The binder covers a patch of strands and adjoining loops on a YdhG-like domain-containing protein from Actinomycetes. This surface mixes aromatic rings and methionines with positively charged arginines and lysines, and the binder lays its first two helices across it. All structures and binding effects here come from computer modelling, with nothing measured.

Target sequence: MTTIDELVAGLDDERRETATRLCTLLDSALPEASARVYHGHPVWLDEARPVAGFKPFPRYVTFMIWNAEPIDDTSGTLVPGARMSTVKYAAAEEIDEALVRDWLARSAGVRGA

Starting binder: DEEIIREDFEDLMEFIREVLEDMREARSLEEARELRDNIRALLRGFEKEYGGKMSEELRREYERFKREVERLLEEIIREYEERERRQ

The predicted pose of the binder on its target:
């Protein structure tokens, strides 16, 4: 079974930098989540339910959030989908960490975390 | 549990359709092949996680989706191969 660390280590430099930033961010923002490779890409799960994750591709890393309805992303950065909202990061510097943390807090729901 | 697997299958279908659209916009045959391989990896990952756990009905739905995806992958790759022959 491939670990998240092994998957990330195998990426090209730019994808690896972006993925590493996302791993650090998600580990800190979702300390109660279980993180593992799920269908060949990293996912953070609350028990058995996916919360957030990412999938590296040749020219970008797609970040995904499953429970995105409560987020109300006024920045327009998240692309809404039926089951998950996504954003593509072509480079690590495109990641707005404060914004992502806000998305994750709102996705956690009414607790106002 | 069947409800979780079905939700995950629906997530997979949505995500693969998005990557297929990206594949149609690939810059080269090499990039298109890389995206094809990534889509196949997503399919293999789903099968590895749930292959023995799916109901017969869900397995049939998955196999139908997989056949559709593979047909599309082959069609898109042929288009890129034709473009490169003209060069």
């Amino acid at each position: 079974m491939t670990t998240i660390d092994e998957l990330v280590a195998g990426l090209d430099d730019e994808r690896r930098e972006t993925a590493t930033r996302l791993c650090t961010l998600l580990d800190s923002a979702l300390p109660e989540a279980s993180a593992r490779v799920y269908h060949g890409h990293p996912v953070w799960l609350d028990e058995a339910r996916p919360v957030a994750g990412f999938k590296p591709f040749p020219r970008y890393v797609t970040f995904m959030i499953w429970n995105a309805e409560p987020i109300d992303d006024t920045s327009g950065t998240l692309v809404p989908g039926a089951r998950m909202s996504t954003v593509k990061y072509a480079a690590a510097e495109e990641i707005d960490e404060a914004l992502v943390r806000d998305w994750l807090a709102r996705s956690a729901g009414v607790r106002g975390a | 549990d069947e409800e979780i697997i079905r939700e995950d299958f629906e997530d997979l279908m949505e995500f693969i359709r998005e990557v297929l659209e990206d594949m149609r916009e690939a810059r080269s045959l090499e990039e298109a092949r890389e995206l094809r391989d990534n889509i196949r990896a997503l399919l293999r990952g789903f099968e590895k996680e749930y292959g023995g756990k799916m109901s017969e009905e869900l397995r049939r739905e998955y196999e139908r989706f997989k056949r559709e995806v593979e047909r599309l992958l082959e069609e898109i790759i042929r288009e890129y191969e034709e473009r490169e022959r003209r060069q």

Each mutant is made from, and compared with, the template: the best design up to that point.

Q: What does E to M at position 7 do?

A: It is predicted to diminish binding. E7, in the binder's first helix, has a backbone hydrogen bond with the target's R83. With methionine, the binder cannot be placed reliably, so there are no new contacts to interpret. The template keeps E7.

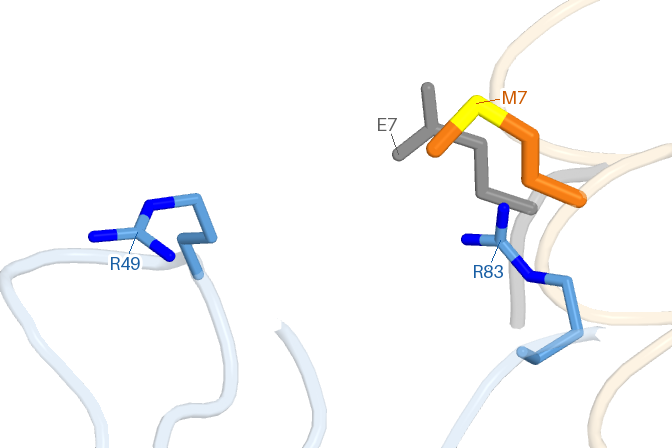
E to M at position 7 near the target's R49 and R83, with the old side chain gray, the new one orange and target residues blue. Throughout, dashed lines are the polar contacts of just the one model drawn; some don't hold up in repeat predictions, and the text doesn't count them.

Q: How does E to W at position 14 fare?

A: It ranks about level and is not adopted. This first-helix glutamate lies against the target's G81 and hydrogen-bonds to the backbone of A82 and R83. Tryptophan loses those bonds but covers the target's G81, R83, M84 and T86, so broader packing may offset the loss.

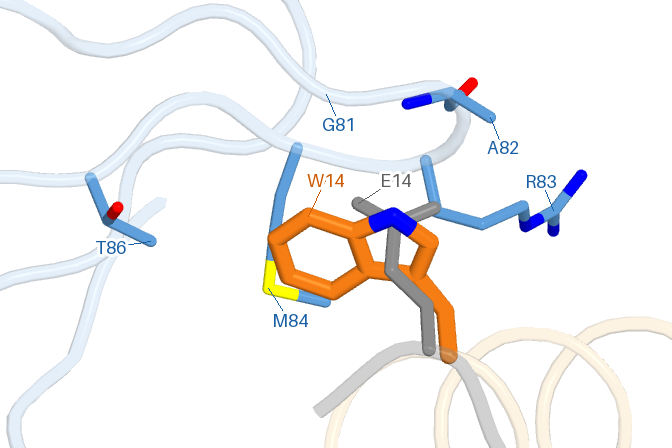
E to W at position 14, with the target's G81, A82, R83, M84 and T86.

Q: What about E to R at position 7?

A: Predicted binding is essentially unchanged, and E7 stays. Arginine gives up the backbone bond with the target's R83 and brings a positive charge near the target's R49. The contacts do not explain why this is tolerated.

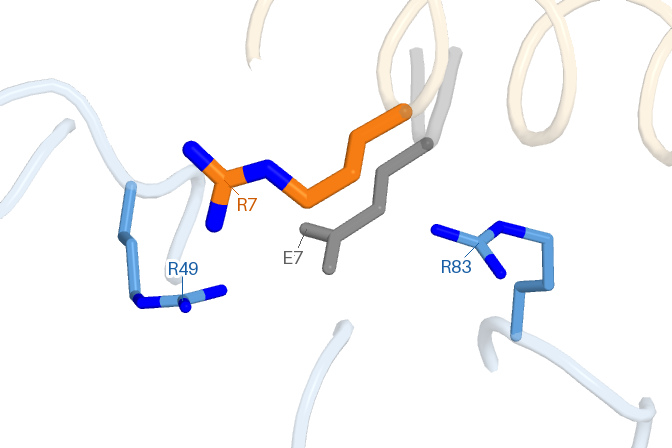
E to R at position 7, with the target's R49 and R83.

Q: What follows from E to N at position 31 with L to Y at position 35?

A: The modelled interface holds steady, and neither second-helix edit is kept. E31 forms a salt bridge with the target's R59, which asparagine only grazes. L35 rests against the target's F57 and P58, while tyrosine meets and hydrogen-bonds to the target's Y60. A loss and a gain may cancel, though the pair cannot show this.

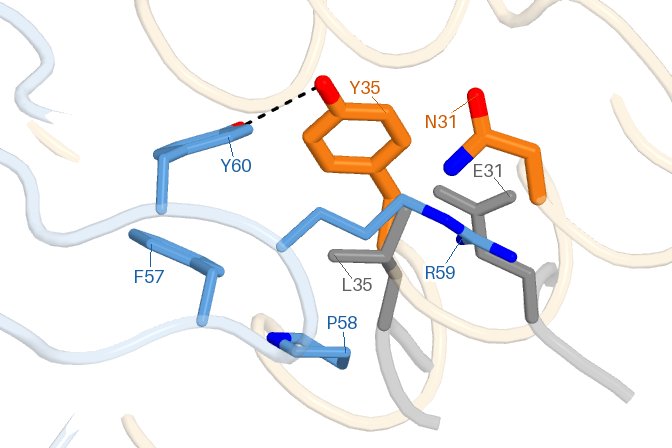
L to Y at position 35 and E to N at position 31, with the target's F57, P58, R59 and Y60.

Q: And E to Y at position 7?

A: This mutant ranks lower and is dropped. In place of E7's backbone bond with the target's R83, the model offers no trustworthy arrangement. Methionine behaved alike, suggesting that large, uncharged side chains suit this spot poorly.

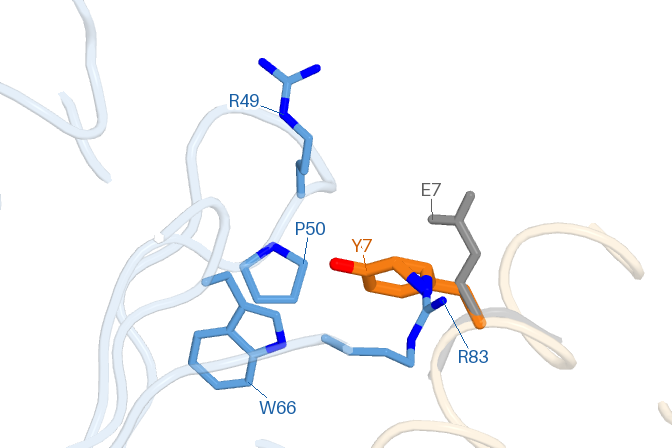
E to Y at position 7, with the target's R49, P50, W66 and R83.

Q: What happens with E to Q at position 34?

A: The ranking hardly moves, so the template stands. Both side chains lean on the target's P58 from the second helix, although the binder's L35 loses touch with that proline. The charge seems dispensable in this setting.

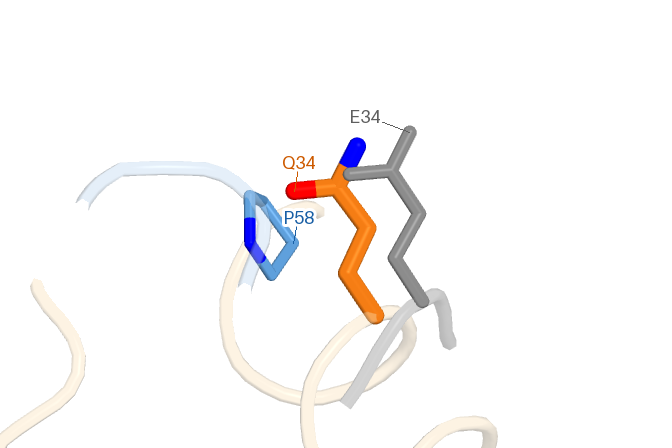
E to Q at position 34, with the target's P58.

Q: How does E to L at position 10 compare?

A: It is predicted to bind better and becomes the template. E10, in the first helix, both touches the target's R83 and forms a salt bridge with it. Leucine keeps the touch, and the binder's E7 takes up a salt bridge with R83. Some packing by the binder's D11, E31 and L35 disappears, and the contacts leave the source of the gain unclear.

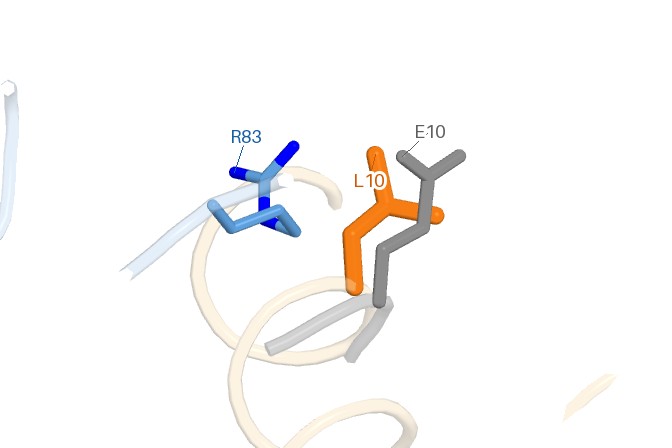
E to L at position 10, with the target's R83.

Q: What comes of D to S at position 8?

A: The modelled interface improves greatly, and S8 is carried forward. Aspartate on the first helix presses against the target's Y38 and H39 but hydrogen-bonds only to Y38. Serine bonds to both, and the binder's E31 regains its packing against the target's R59. A small, neutral hydroxyl probably fits beside these rings more easily than a carboxylate, which is costly to shield from water.

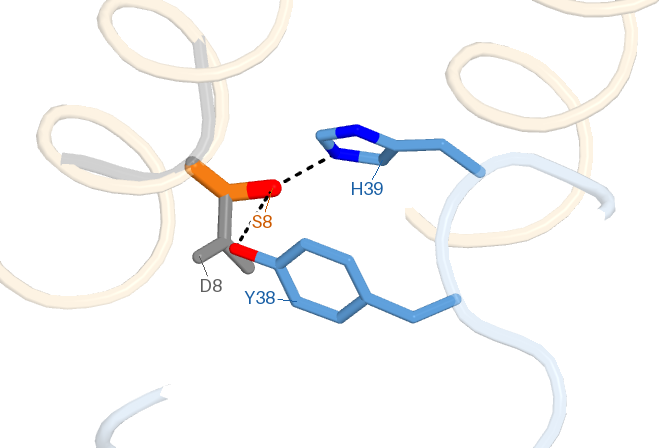
D to S at position 8, with the target's Y38 and H39.

Q: What is the effect of I to E at position 4?

A: Predicted binding stays much the same, and I4 remains. Either side chain touches the target's A48 from the start of the first helix, suggesting that this contact does not need a hydrophobic residue.

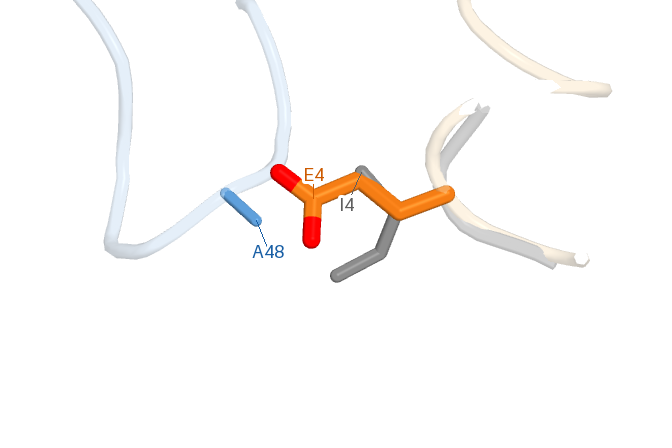
I to E at position 4, with the target's A48.

Q: What about S to M at position 8 with E to D at position 34?

A: Together they are predicted to diminish binding sharply, and both are discarded. Methionine lies against the target's Y38 but loses serine's hydrogen bonds to Y38 and H39. Aspartate, like glutamate, touches the target's P58. Position 8 is the likelier cause, though neither edit is tested alone.

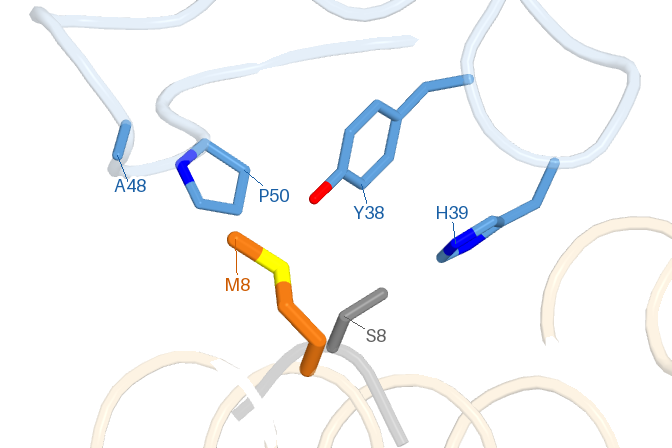
S to M at position 8, with the target's Y38, H39, A48 and P50.

Q: How do E to M at position 18 and G to S at position 45 fare?

A: The pair is predicted to boost binding, and both enter the template. In the first helix, methionine keeps glutamate's contact with the target's T86 without its hydrogen bond. In the second, serine settles against the target's H39, which glycine scarcely reaches. The binder's D11 loses contact with the target's M84. A less polar cover for T86 or a closer fit at H39 could help, but the credit cannot be divided.

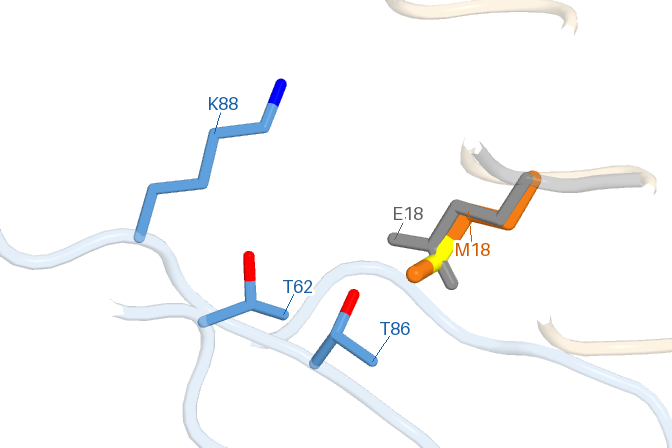
E to M at position 18, with the target's T62, T86 and K88.

Q: What does F to M at position 15 do?

A: The modelled interface deteriorates, so F15 stays. Its ring reaches from the first helix to the target's K55, F57, M64 and M84. Methionine keeps only M64 of these and adds the target's H41, while the binder's E14 loses its bonds to the backbone of R83 and M84. A broad, flat ring seems to fill this space better than a flexible chain.

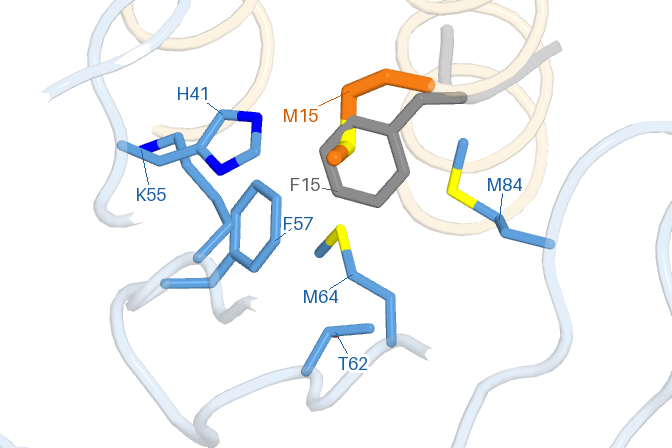
F to M at position 15, with the target's H41, K55, F57, T62, M64 and M84.

Q: And D to Q at position 11?

A: It ranks far lower and is rejected. D11, in the first helix, hydrogen-bonds to the target's Y38 and W66 and forms a salt bridge with R83. Glutamine keeps the W66 bond and touches R83, but loses the Y38 bond and the bridge. The binder's S8 and L12 also lose contacts with the target's H39. A short, charged side chain probably holds this cluster together.

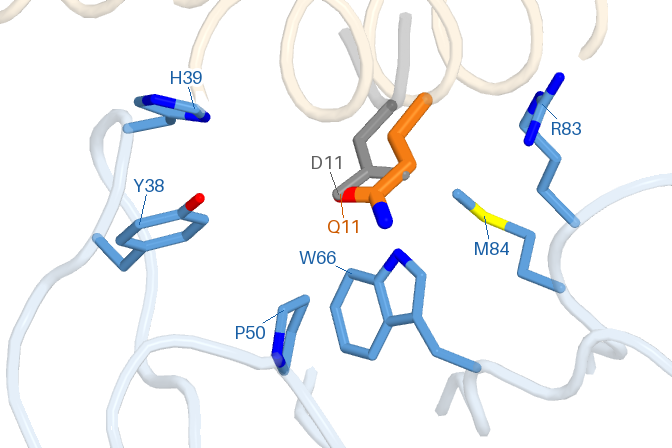
D to Q at position 11, with the target's Y38, H39, P50, W66, R83 and M84.

Q: What follows from D to E at position 22?

A: The mutant is predicted to bind worse, leaving D22 in place. This first-helix aspartate pairs with the target's K88. Glutamate instead pairs with the target's R59, hydrogen-bonds to Y60 and touches F57 and P58. The whole binder shifts, and its E14 loses bonds to the backbone of the target's A82 and R83. The extra length may pull it out of alignment.

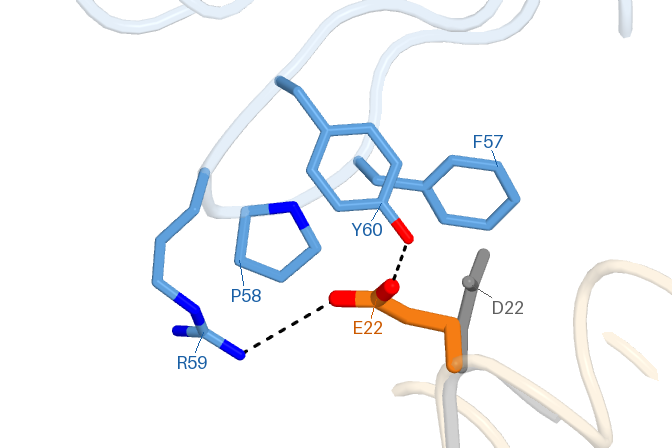
D to E at position 22, with the target's F57, P58, R59 and Y60 and the old binder overlaid on the new pose.

Q: How does F to I at position 15 compare?

A: It ranks lower and is set aside. Isoleucine retains the target's M64 and M84 and adds H41, but misses K55 and F57. The binder's E14 again loses its bonds to the backbone of R83 and M84. As with methionine, hydrophobicity alone appears unable to replace the ring's reach.

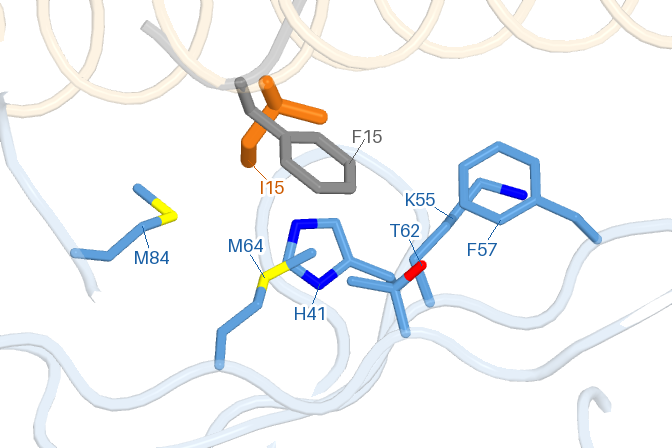
F to I at position 15, with the target's H41, K55, F57, T62, M64 and M84.

Q: What happens with V to P at position 19?

A: The modelled interface deteriorates severely, and V19 is retained. Both residues touch the target's F57, but proline cannot donate a backbone hydrogen bond and probably distorts the first helix. Consistent with that, the binder's L12 leaves the target's H39, and its E14 loses bonds to the backbone of A82 and R83.

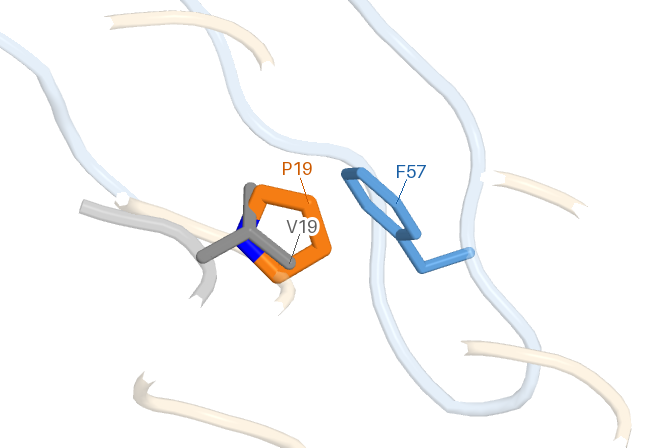
V to P at position 19, with the target's F57.

Q: What about L to D at position 10?

A: Little changes in predicted binding, and L10 stays. Aspartate also rests against the target's R83, while the binder's E7 loses its salt bridge there. Leucine's earlier gain therefore seems to depend on neither its hydrophobicity nor that bridge alone.

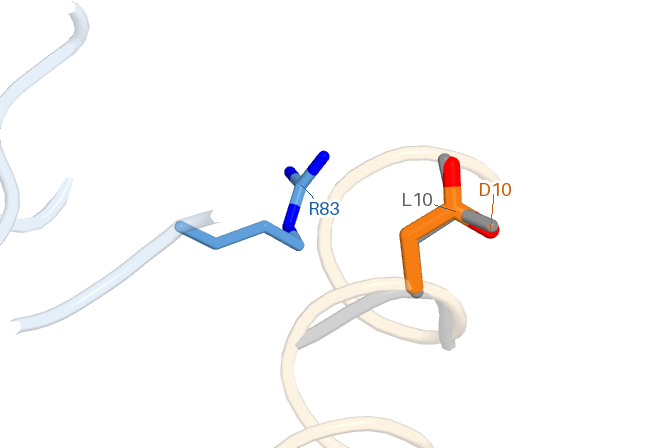
L to D at position 10, with the target's R83.

Q: What comes of E to D at position 7?

A: It ranks about equal, so the template is unchanged. Aspartate preserves the salt bridge with the target's R83 and adds a backbone hydrogen bond. Elsewhere, the binder's D11 gains contact with the target's M84, and its L12 loses H39. Either acid appears to serve.

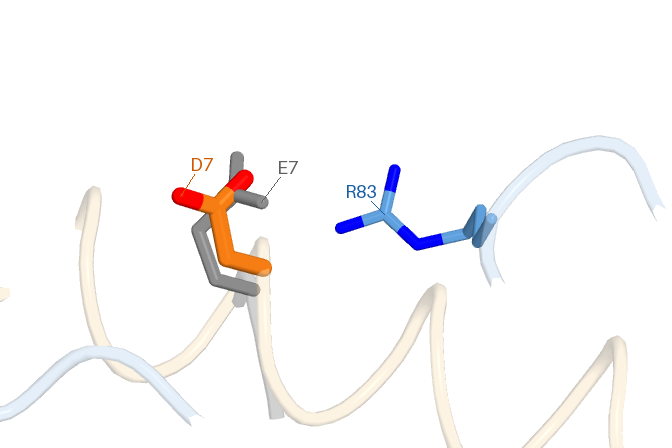
E to D at position 7, with the target's R83.

The best design overall carries D to S at position 8, E to L at position 10, E to M at position 18 and G to S at position 45. It is predicted to bind far better than the start, with a confidently modelled interface.

Final binder: DEEIIRESFLDLMEFIRMVLEDMREARSLEEARELRDNIRALLRSFEKEYGGKMSEELRREYERFKREVERLLEEIIREYEERERRQ

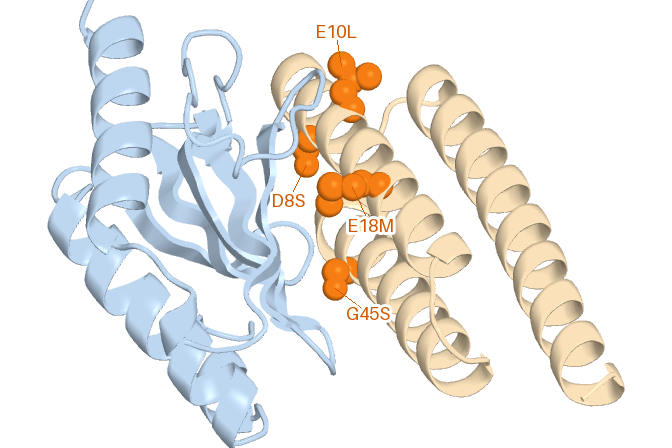
The final complex, with the target pale blue, the binder pale orange and side chains that differ from the start as orange spheres.

The predictions favor a binder anchored by its first helix. They call for a small hydrogen-bonding residue at position 8 beside the target's Y38 and H39, and aspartate at 11 to link the target's Y38, W66 and R83. They favor an aromatic ring at 15 over the target's K55, F57, M64 and M84, and a short acid at 22 facing the target's K88. The binder's M18 and S45 are favored as a pair. Leucine or aspartate serves at position 10, and 7 accepts either charge, while 4, 14 and 34 each tolerate a substitute. The models discourage large uncharged residues at 7, probably bulk at 8, glutamine at 11, methionine or isoleucine at 15, proline at 19 and a longer acid at 22.